# Antibody Fv variants against an excisionase-family DNA-binding domain

The target was an excisionase-family DNA-binding domain from Ruegeria.

Target sequence: MSAPIPTPNQSSDLSVKETCRELQVSPSTVWRWLGSGELSGYKTGRVTRIDRASIDAFKARNRIQPSEASDAA

Starting Fv, numbered sequentially along each chain: VH: QVQLVQSGAEVRKPGASTKVSCKASGYTFTDSVIHWVRQAPGQGLEWMGIIYPKTGKTTYAQKLQGRVTMTRDTSTSTVYMELSSLRSEDTAVYYCARMEYDPRYGITSIAYWGQGTLVTVSS VL: QSVLTQPSSVSGTPGQRVTISCSGSSSNDDLDEMNWYQQLPGTAPKLLIYGNNNRPSGVPDRFSGSKSGTSASLAISGLQSEDEADYYCAASGYSSPQYVFGGGTKLTVL

A model of the two together, with the target as the first chain:
């Protein structure tokens, strides 16, 4: 059994369509966030790719914080 | 409430330029995006481009690349569309339009339109 | 480059249900969301349907949208004379931030 052949593309960066699926948003929302700087990416030929790091940072900025162990009034 | 108020109607000669303003109110200007859409008399809607007020980034329709410039002034909450080298086929009503985000579905759509600005190009 | 095709006109009588079709070009899956706009004579377009089937506040529930694959439909039930207008489908897709408009459909209420 040979090891899997790595793909020729960056395996962690996402297409616009894959970003829509991962973040559960419409393509117009992804374009909005790319244009506003909430997400970052690059073009490879005619294809737009979104940086994995920017998606992870986006999730981190928008994470719902768990409550503290006790709820002080 | 969200309002987009555009500058008044213009008449221009072929070869001139026009610059249409669109003043936004009722929301945080940099939180959304503005499209420009035009409509020639008796014709359909034609997308011209988009500006992102937060960053100033733009994307233009390929047909208009090189003739259109969109800018914004965050201090006055105003976007501008300038079209140069005017031709008679540029006669149209020019609209600015704002997108709205629905977080329930993650959808952003054009939801609010300015009143339109008629630009007439005639000799 | 994506194209949305609509019939140039449709007609109906008051009380009927009419549908307006909108179909994408032969390129696969480049456009995902469908929105619908009503334009009354001499006015700016008004959003009727966004995200294929959602109605904004203030749009009557006799307007409905659906999408299957690259084809979408706006349905108007209980047709009224004030529904006489031009209707545009519009979409955004995965290839660019462009908002693509259909050619428009003139609805006549007979």
């Amino acid at each position: 059994m040979s090891a899997p052949i790595p793909t020729p593309n960056q395996s962690s960066d996402l297409s616009v369509k894959e970003t829509c699926r991962e973040l559960q948003v419409s393509p117009s929302t992804v374009w909005r966030w790319l244009g506003s700087g909430e997400l970052s990416g690059y073009k490879t030929g005619r294809v737009t790719r979104i940086d994995r790091a920017s998606i992870d940072a986006f999730k981190a900025r928008n994470r719902i914080q768990p409550s503290e162990a006790s709820d002080a009034a | 409430q969200v309002q987009l108020v555009q500058s008044g109607a213009e008449v221009r000669k072929p070869g001139a330029s026009t610059k249409v303003s669109c003043k936004a109110s009722g929301y945080t200007f940099t939180d959304s995006v503005i499209h420009w859409v035009r409509q020639a008399p008796g014709q359909g809607l034609e997308w011209m481009g988009i500006i992102y007020p937060k960053t100033g980034k733009t994307t233009y329709a390929q047909k208009l690349q090189g003739r259109v410039t969109m800018t914004r002034d965050t201090s006055t909450s105003t976007v501008y569309m300038e079209l140069s080298s005017l031709r008679s086929e540029d006669t149209a009503v020019y609209y600015c339009a704002r997108m709205e985000y629905d977080p329930r579905y993650g959808i952003t759509s054009i939801a609010y339109w300015g009143q339109g600005t008629l630009v007439t190009v005639s000799s | 480059q994506s194209v949305l095709t609509q019939p140039s006109s449709v007609s109906g009588t008051p009380g009927q249900r009419v549908t307006i079709s909108c179909s994408g070009s032969s390129s696969n899956d480049d456009l995902d969301e469908m929105n619908w706009y009503q334009q009354l004579p001499g006015t700016a377009p008004k959003l009727l349907i966004y995200g294929n089937n959602n109605r904004p506040s203030g749009v009557p529930d006799r307007f409905s949208g659906s999408k299957s694959g690259t084809s979408a439909s706006l349905a108007i039930s209980g047709l009224q004379s004030e529904d006489e207008a031009d209707y545009y489908c519009a979409a955004s897709g995965y290839s660019s931030p462009q908002y693509v408009f259909g050619g428009g459909t003139k609805l006549t209420v007979l």

Every structure and effect reported here rests on a computational prediction of the interface, and none was measured.

## The heavy- and light-chain loops around target S26 to G35

The variant carrying heavy-chain Y52T and Y105F was predicted to bind far more weakly than the baseline, which at this stage was the starting design. In the baseline, heavy-chain Y52 of CDR-H2 hydrogen-bonded to the backbone of target W31 and lay against target W31, R32 and G35, whereas heavy-chain Y105 of CDR-H3 only grazed target Q24. The variant could not be placed reliably on the target. Threonine lacks the reach and flat surface of tyrosine, making position 52 the likelier cause, although the mutations were not separated. Neither was kept.

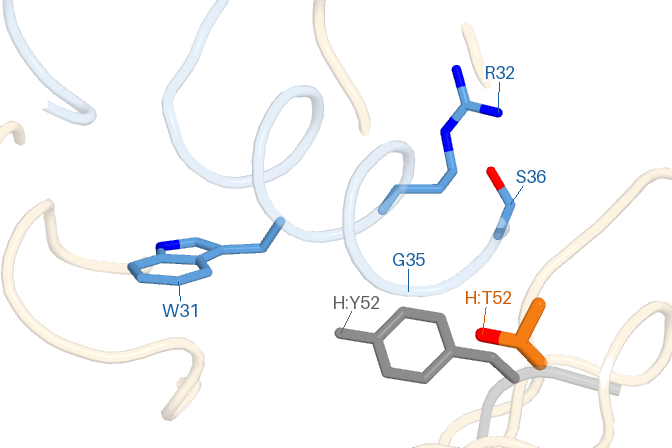
Heavy-chain Y52T with target W31, R32, G35 and S36; in the close-ups, the old side chain is gray, the new one orange and the target's residues blue. Here and below, any dashes link polar atoms that lie close in one sampled model; the text counts only contacts that most of the models share.

For light-chain G93L, the predicted result was a neutral change. The glycine, in CDR-L3, had made a backbone hydrogen bond to target W31, while the leucine only brushed target P27 and W31. Neighboring light-chain Y94 gained a backbone hydrogen bond to target W31 but lost its packing against target V16. The loop appeared to trade one hold for another, and the baseline was unchanged.

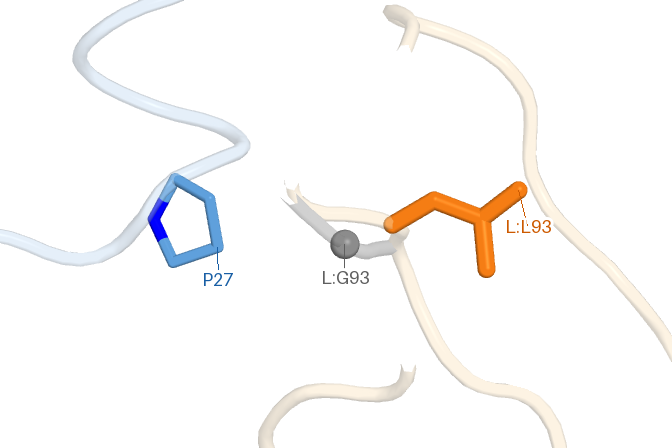
Light-chain G93L beside target P27.

Introduced into this binder, heavy-chain G106Y was a large setback for predicted binding. The backbone of this CDR-H3 glycine had hydrogen-bonded to target S26, including its main chain, and to target T29. With tyrosine there, no dependable complex emerged. Glycine lets a loop approach closely and adopt angles that other residues disfavor, so a bulky side chain probably disturbed this fit. The glycine stayed.

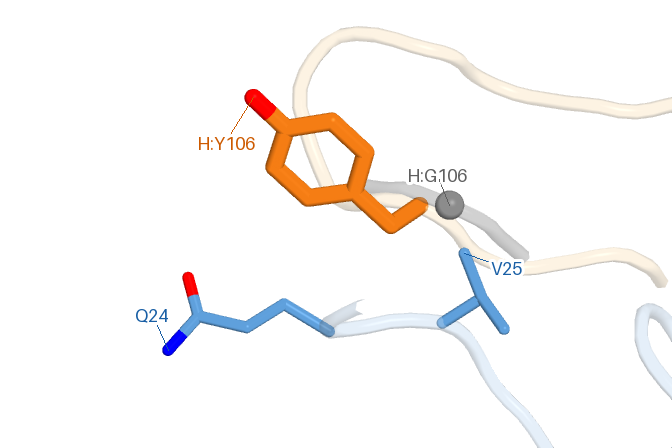
Heavy-chain G106Y near target Q24 and V25.

Light-chain D29Y left predicted binding about as it was. Neither residue at this CDR-L1 position made a persistent contact with the target. Elsewhere, light-chain D30 began to pack against target P27, while the salt bridge from heavy-chain K54 to target E38 disappeared, as did the backbone hydrogen bonds from heavy-chain D31 to target R32 and from heavy-chain G106 to the target S26 side chain. The contacts did not explain why these losses cost so little. The mutation was not adopted.

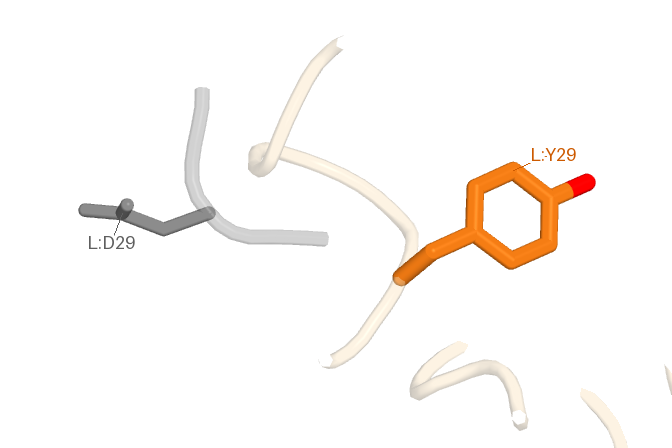
Light-chain D29Y, with the old binder laid onto the new pose and no target residue close enough to be drawn.

Light-chain Y94M pushed predicted binding sharply downward. The CDR-L3 tyrosine had rested on a patch formed by target V16, K17, C20 and P27, and the methionine variant gave no trustworthy binding arrangement. Methionine is hydrophobic, but it is narrow and flexible. The result suggested that this patch needed the broad, rigid face of a ring, and the tyrosine was retained.

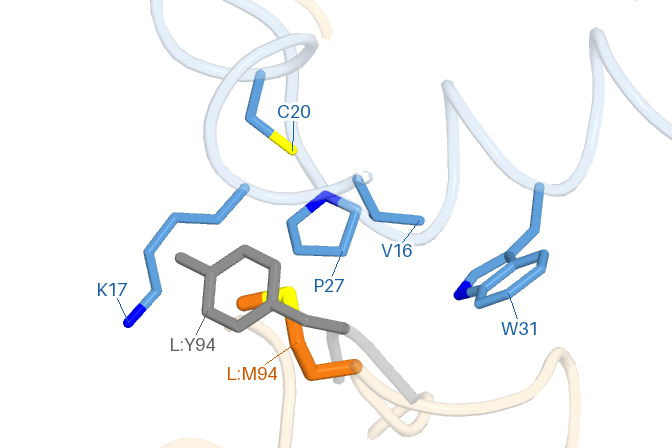
Light-chain Y94M with target V16, K17, C20, P27 and W31.

## CDR-H3, CDR-L3 and CDR-H2 at target W31 and R32

Heavy-chain M99D and Y105R together improved predicted affinity for the target. Heavy-chain M99, in CDR-H3, had made only marginal contact with target S28, whereas the aspartate formed a salt bridge with target R32. At heavy-chain position 105, arginine skimmed target Q24 just as tyrosine had. Pairing a carboxylate with the target arginine was the most evident source of the gain, though neither mutation was tested alone. This variant became the baseline.

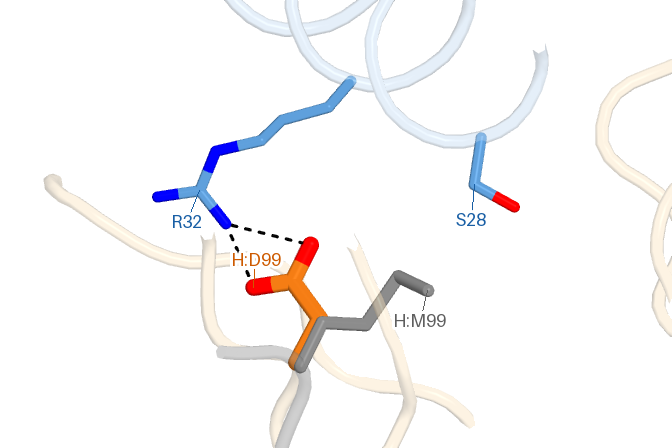
Heavy-chain M99D with target S28 and R32.

Compared with the new baseline, the variant with light-chain S95K, S96I and P97V was predicted to bind more weakly. In this stretch of CDR-L3, lysine at position 95 kept the serine's faint contacts with target W31, R46 and T48, and valine at position 97 packed against target W31 as the proline had. Isoleucine at position 96 lost the serine's backbone hydrogen bond to target W31 and only brushed that residue and target R46. Light-chain Y94 also slipped off target V16. Adding branched side chains and removing the proline may have reshaped the loop, but no single mutation could be blamed. All three were discarded.

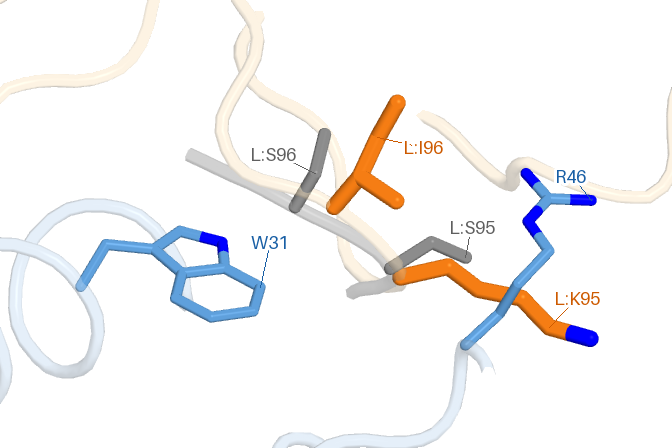
Light-chain S95K and S96I near target W31 and R46.

For heavy-chain Y101I with light-chain S96M, the prediction was a setback. In the baseline, heavy-chain Y101 of CDR-H3 spread across target T29, R32 and W33, but isoleucine reached only T29. Light-chain M96 preserved the backbone hydrogen bond to target W31, and light-chain D29 gained a salt bridge with target K17. The loss of a ring that could lie against both an arginine and a tryptophan plausibly outweighed this new charge pair, although a cost from the methionine could not be excluded. The baseline stood.

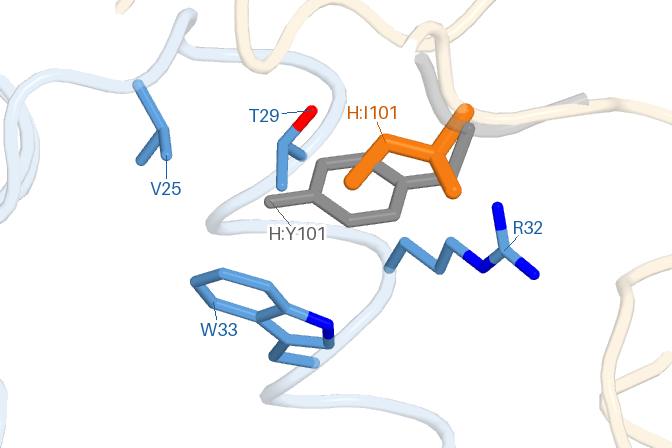
Heavy-chain Y101I with target V25, T29, R32 and W33.

Introduced together, heavy-chain Y52E and light-chain S95I were a severe setback for modelled binding. The tyrosine had hydrogen-bonded to the backbone of target W31 and, in this baseline, packed against target R32 and G35. Glutamate kept neither the hydrogen bond nor the contact with R32, and sat against target G35 and S36. The salt bridge between heavy-chain K54 and target E38 was lost too, while light-chain position 95 remained peripheral. Both variants that replaced heavy-chain Y52 thus fared very poorly, suggesting a need for its ring and hydroxyl, though each carried another mutation. The pair was dropped.

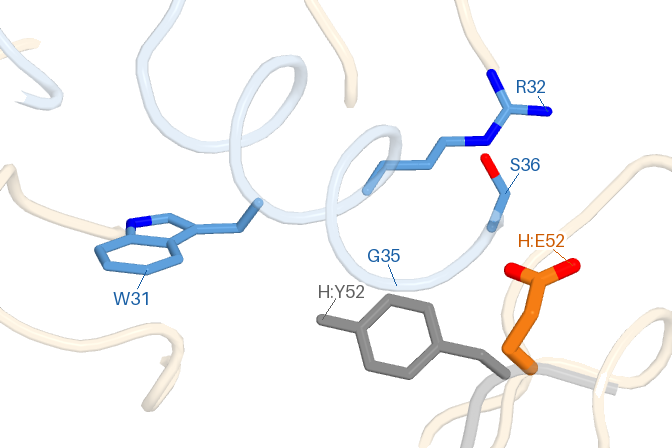
Heavy-chain Y52E with target W31, R32, G35 and S36.

Heavy-chain Y101R greatly weakened predicted binding. The tyrosine had covered target T29, R32 and W33, and with arginine the complex could not be modelled with confidence. A positive charge beside target R32 may have been repulsive. Since uncharged isoleucine had also appeared in a poorer variant, the missing aromatic surface was the explanation common to both. The mutation was rejected.

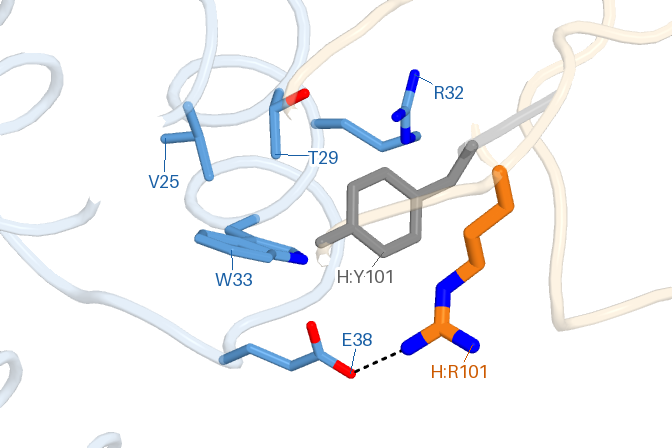
Heavy-chain Y101R with target V25, T29, R32, W33 and E38.

Heavy-chain Y101F combined with heavy-chain G106L drove predicted binding far downward. Phenylalanine reproduced the tyrosine's packing against target T29, R32 and W33. Leucine kept the glycine's hydrogen bonds to the main chain of target S26 and to target T29, but lost the one to the S26 side chain. It also packed against target V25, and heavy-chain I107 settled against target S26. These modest changes did not account for so large a drop. Given the result with G106Y, strain from a bulky residue at position 106 seemed likely, although a role for the hydroxyl of heavy-chain Y101 remained possible. Neither mutation was carried forward.

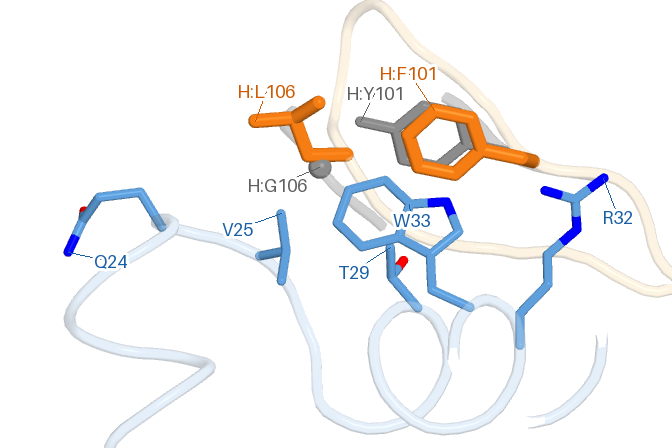
Heavy-chain G106L and Y101F with target Q24, V25, T29, R32 and W33.

## The light-chain loops and CDR-H3 near target S26 to S28

Light-chain G93L, now made on the baseline containing heavy-chain D99 and R105, improved predicted affinity. As before, leucine gave up the glycine's backbone hydrogen bond to target W31 and made only light contact with target P27 and W31. Light-chain Y94 again took over the bond and left target V16. Because the same exchange had been neutral in the starting design, the contacts did not explain the gain, which may have depended on the heavy-chain background. This variant became the baseline.

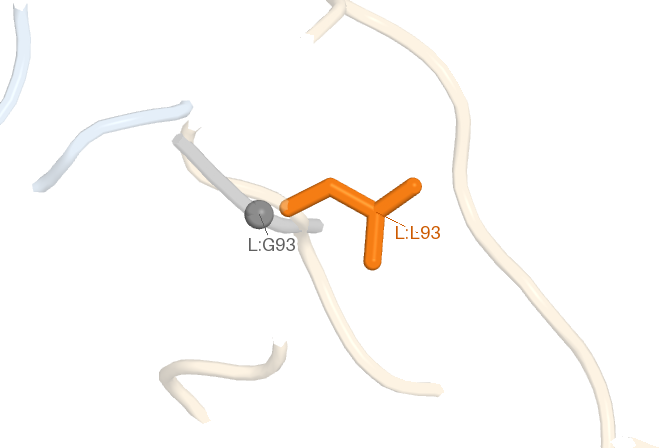
Light-chain G93L, with no target residue close enough to be drawn.

The variant with heavy-chain I107L and light-chain E33R was predicted to bind less tightly than that baseline. Before and after mutation, heavy-chain position 107 in CDR-H3 only grazed target S26 and T29, and light-chain position 33 in CDR-L1 only grazed target S26. The clearer change was at heavy-chain T108, which lost its backbone hydrogen bonds to target S28 and T29 and its side-chain bond to T29. Gains elsewhere evidently did not compensate: the T108 side chain bonded to target S28, heavy-chain Y52 packed against target W31, and the backbone of light-chain L93 bonded to target W31. Altered branching at position 107 may have shifted the adjacent threonine, but this was not tested separately. The variant was set aside.

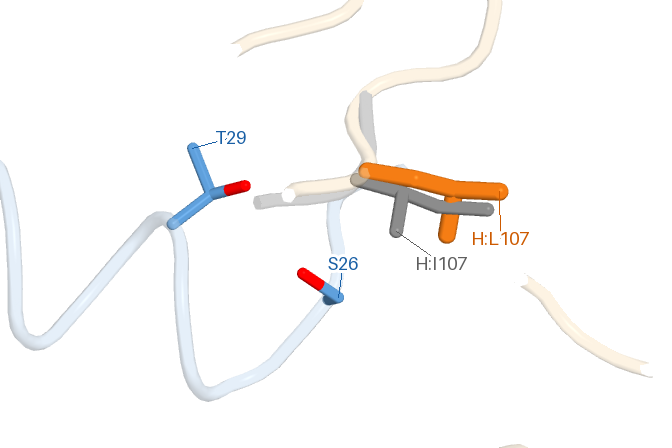
Heavy-chain I107L beside target S26 and T29.

For light-chain D32Q, the computed outcome was essentially no change. Aspartate and glutamine at this CDR-L1 position both packed against target P27, and light-chain E33 gained packing against target S26. The contact with the proline apparently did not require a negative charge. The aspartate was kept.

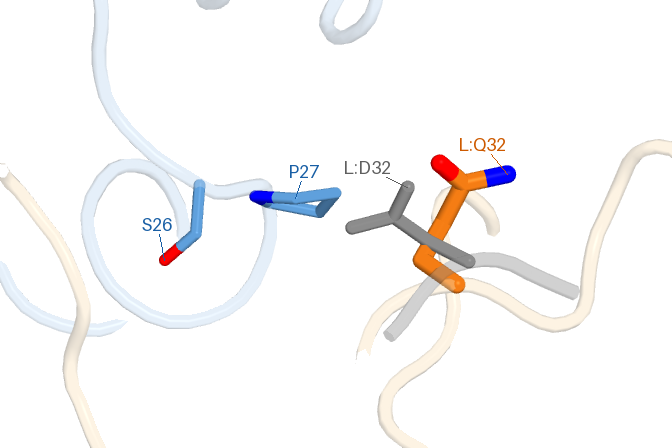
Light-chain D32Q with target S26 and P27.

Introduced together, heavy-chain E100K, light-chain E33R and light-chain Y99W were an improvement for predicted binding. Heavy-chain E100 in CDR-H3 had been in slight contact with target R32, and the lysine had no lasting contact at all. Light-chain R33 remained at the fringe of target S26, and light-chain W99 in CDR-L3, like the tyrosine, only brushed target S28. Heavy-chain Y52 regained packing against target W31, while heavy-chain Y101 lost its packing against target R32. No new direct contact explained the gain, which may have reflected better support of the loops. Light-chain E33R had now appeared in both a poorer and a better variant, so its own effect was unresolved. All three mutations were carried forward.

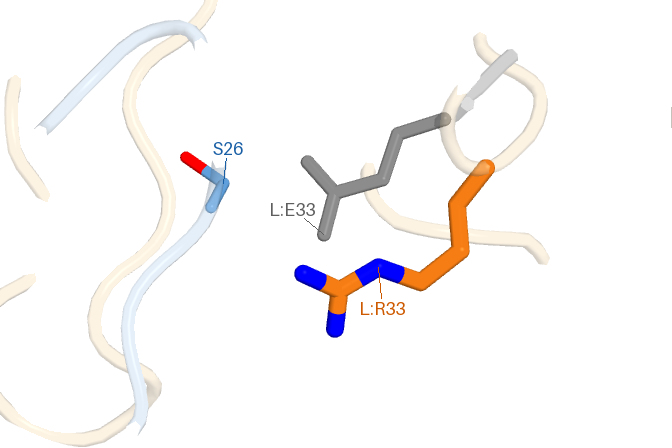
Light-chain E33R beside target S26.

## The complete interface

The best design carried heavy-chain M99D, E100K and Y105R and light-chain E33R, G93L and Y99W. It was predicted to bind far better than the starting design, and its interface was modelled with confidence.

Final sequence: VH: QVQLVQSGAEVRKPGASTKVSCKASGYTFTDSVIHWVRQAPGQGLEWMGIIYPKTGKTTYAQKLQGRVTMTRDTSTSTVYMELSSLRSEDTAVYYCARDKYDPRRGITSIAYWGQGTLVTVSS VL: QSVLTQPSSVSGTPGQRVTISCSGSSSNDDLDRMNWYQQLPGTAPKLLIYGNNNRPSGVPDRFSGSKSGTSASLAISGLQSEDEADYYCAASLYSSPQWVFGGGTKLTVL

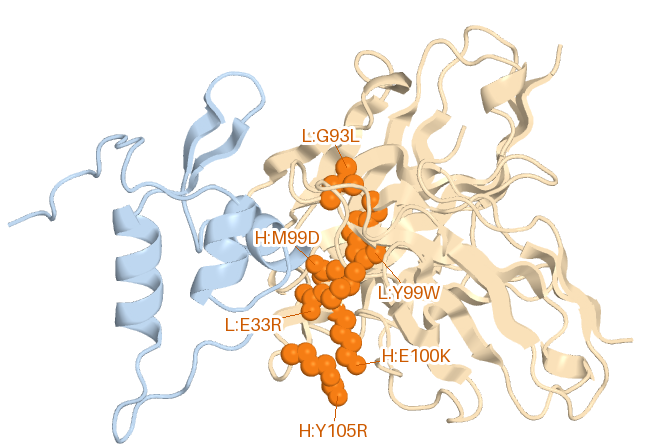
The whole final complex, with the target in pale blue, the binder in pale orange and the side chains that differ from the start as orange spheres.

The predictions favored aromatic side chains at three binder positions: heavy-chain Y52 against target W31, R32 and G35, heavy-chain Y101 against target T29 and W33, and light-chain Y94 against target K17, C20 and P27. They also favored glycine at heavy-chain position 106 and an undisturbed heavy-chain T108, which together hydrogen-bonded to target S26, S28 and T29. Target W31 was held by backbone hydrogen bonds from light-chain Y94 and S96 and by packing from light-chain P97.

Favored charges had a specific partner, as with heavy-chain D99 at target R32 and heavy-chain K54 at target E38, although neither pair was tested in isolation. Light-chain positions 29 and 32 tolerated the substitutions tried, and leucine at light-chain position 93 was neutral or helpful depending on the background. The predictions disfavored replacing the three tyrosines with non-aromatic residues, adding bulk at heavy-chain position 106, and changes that cost the hydrogen bonds of heavy-chain T108 or light-chain S96.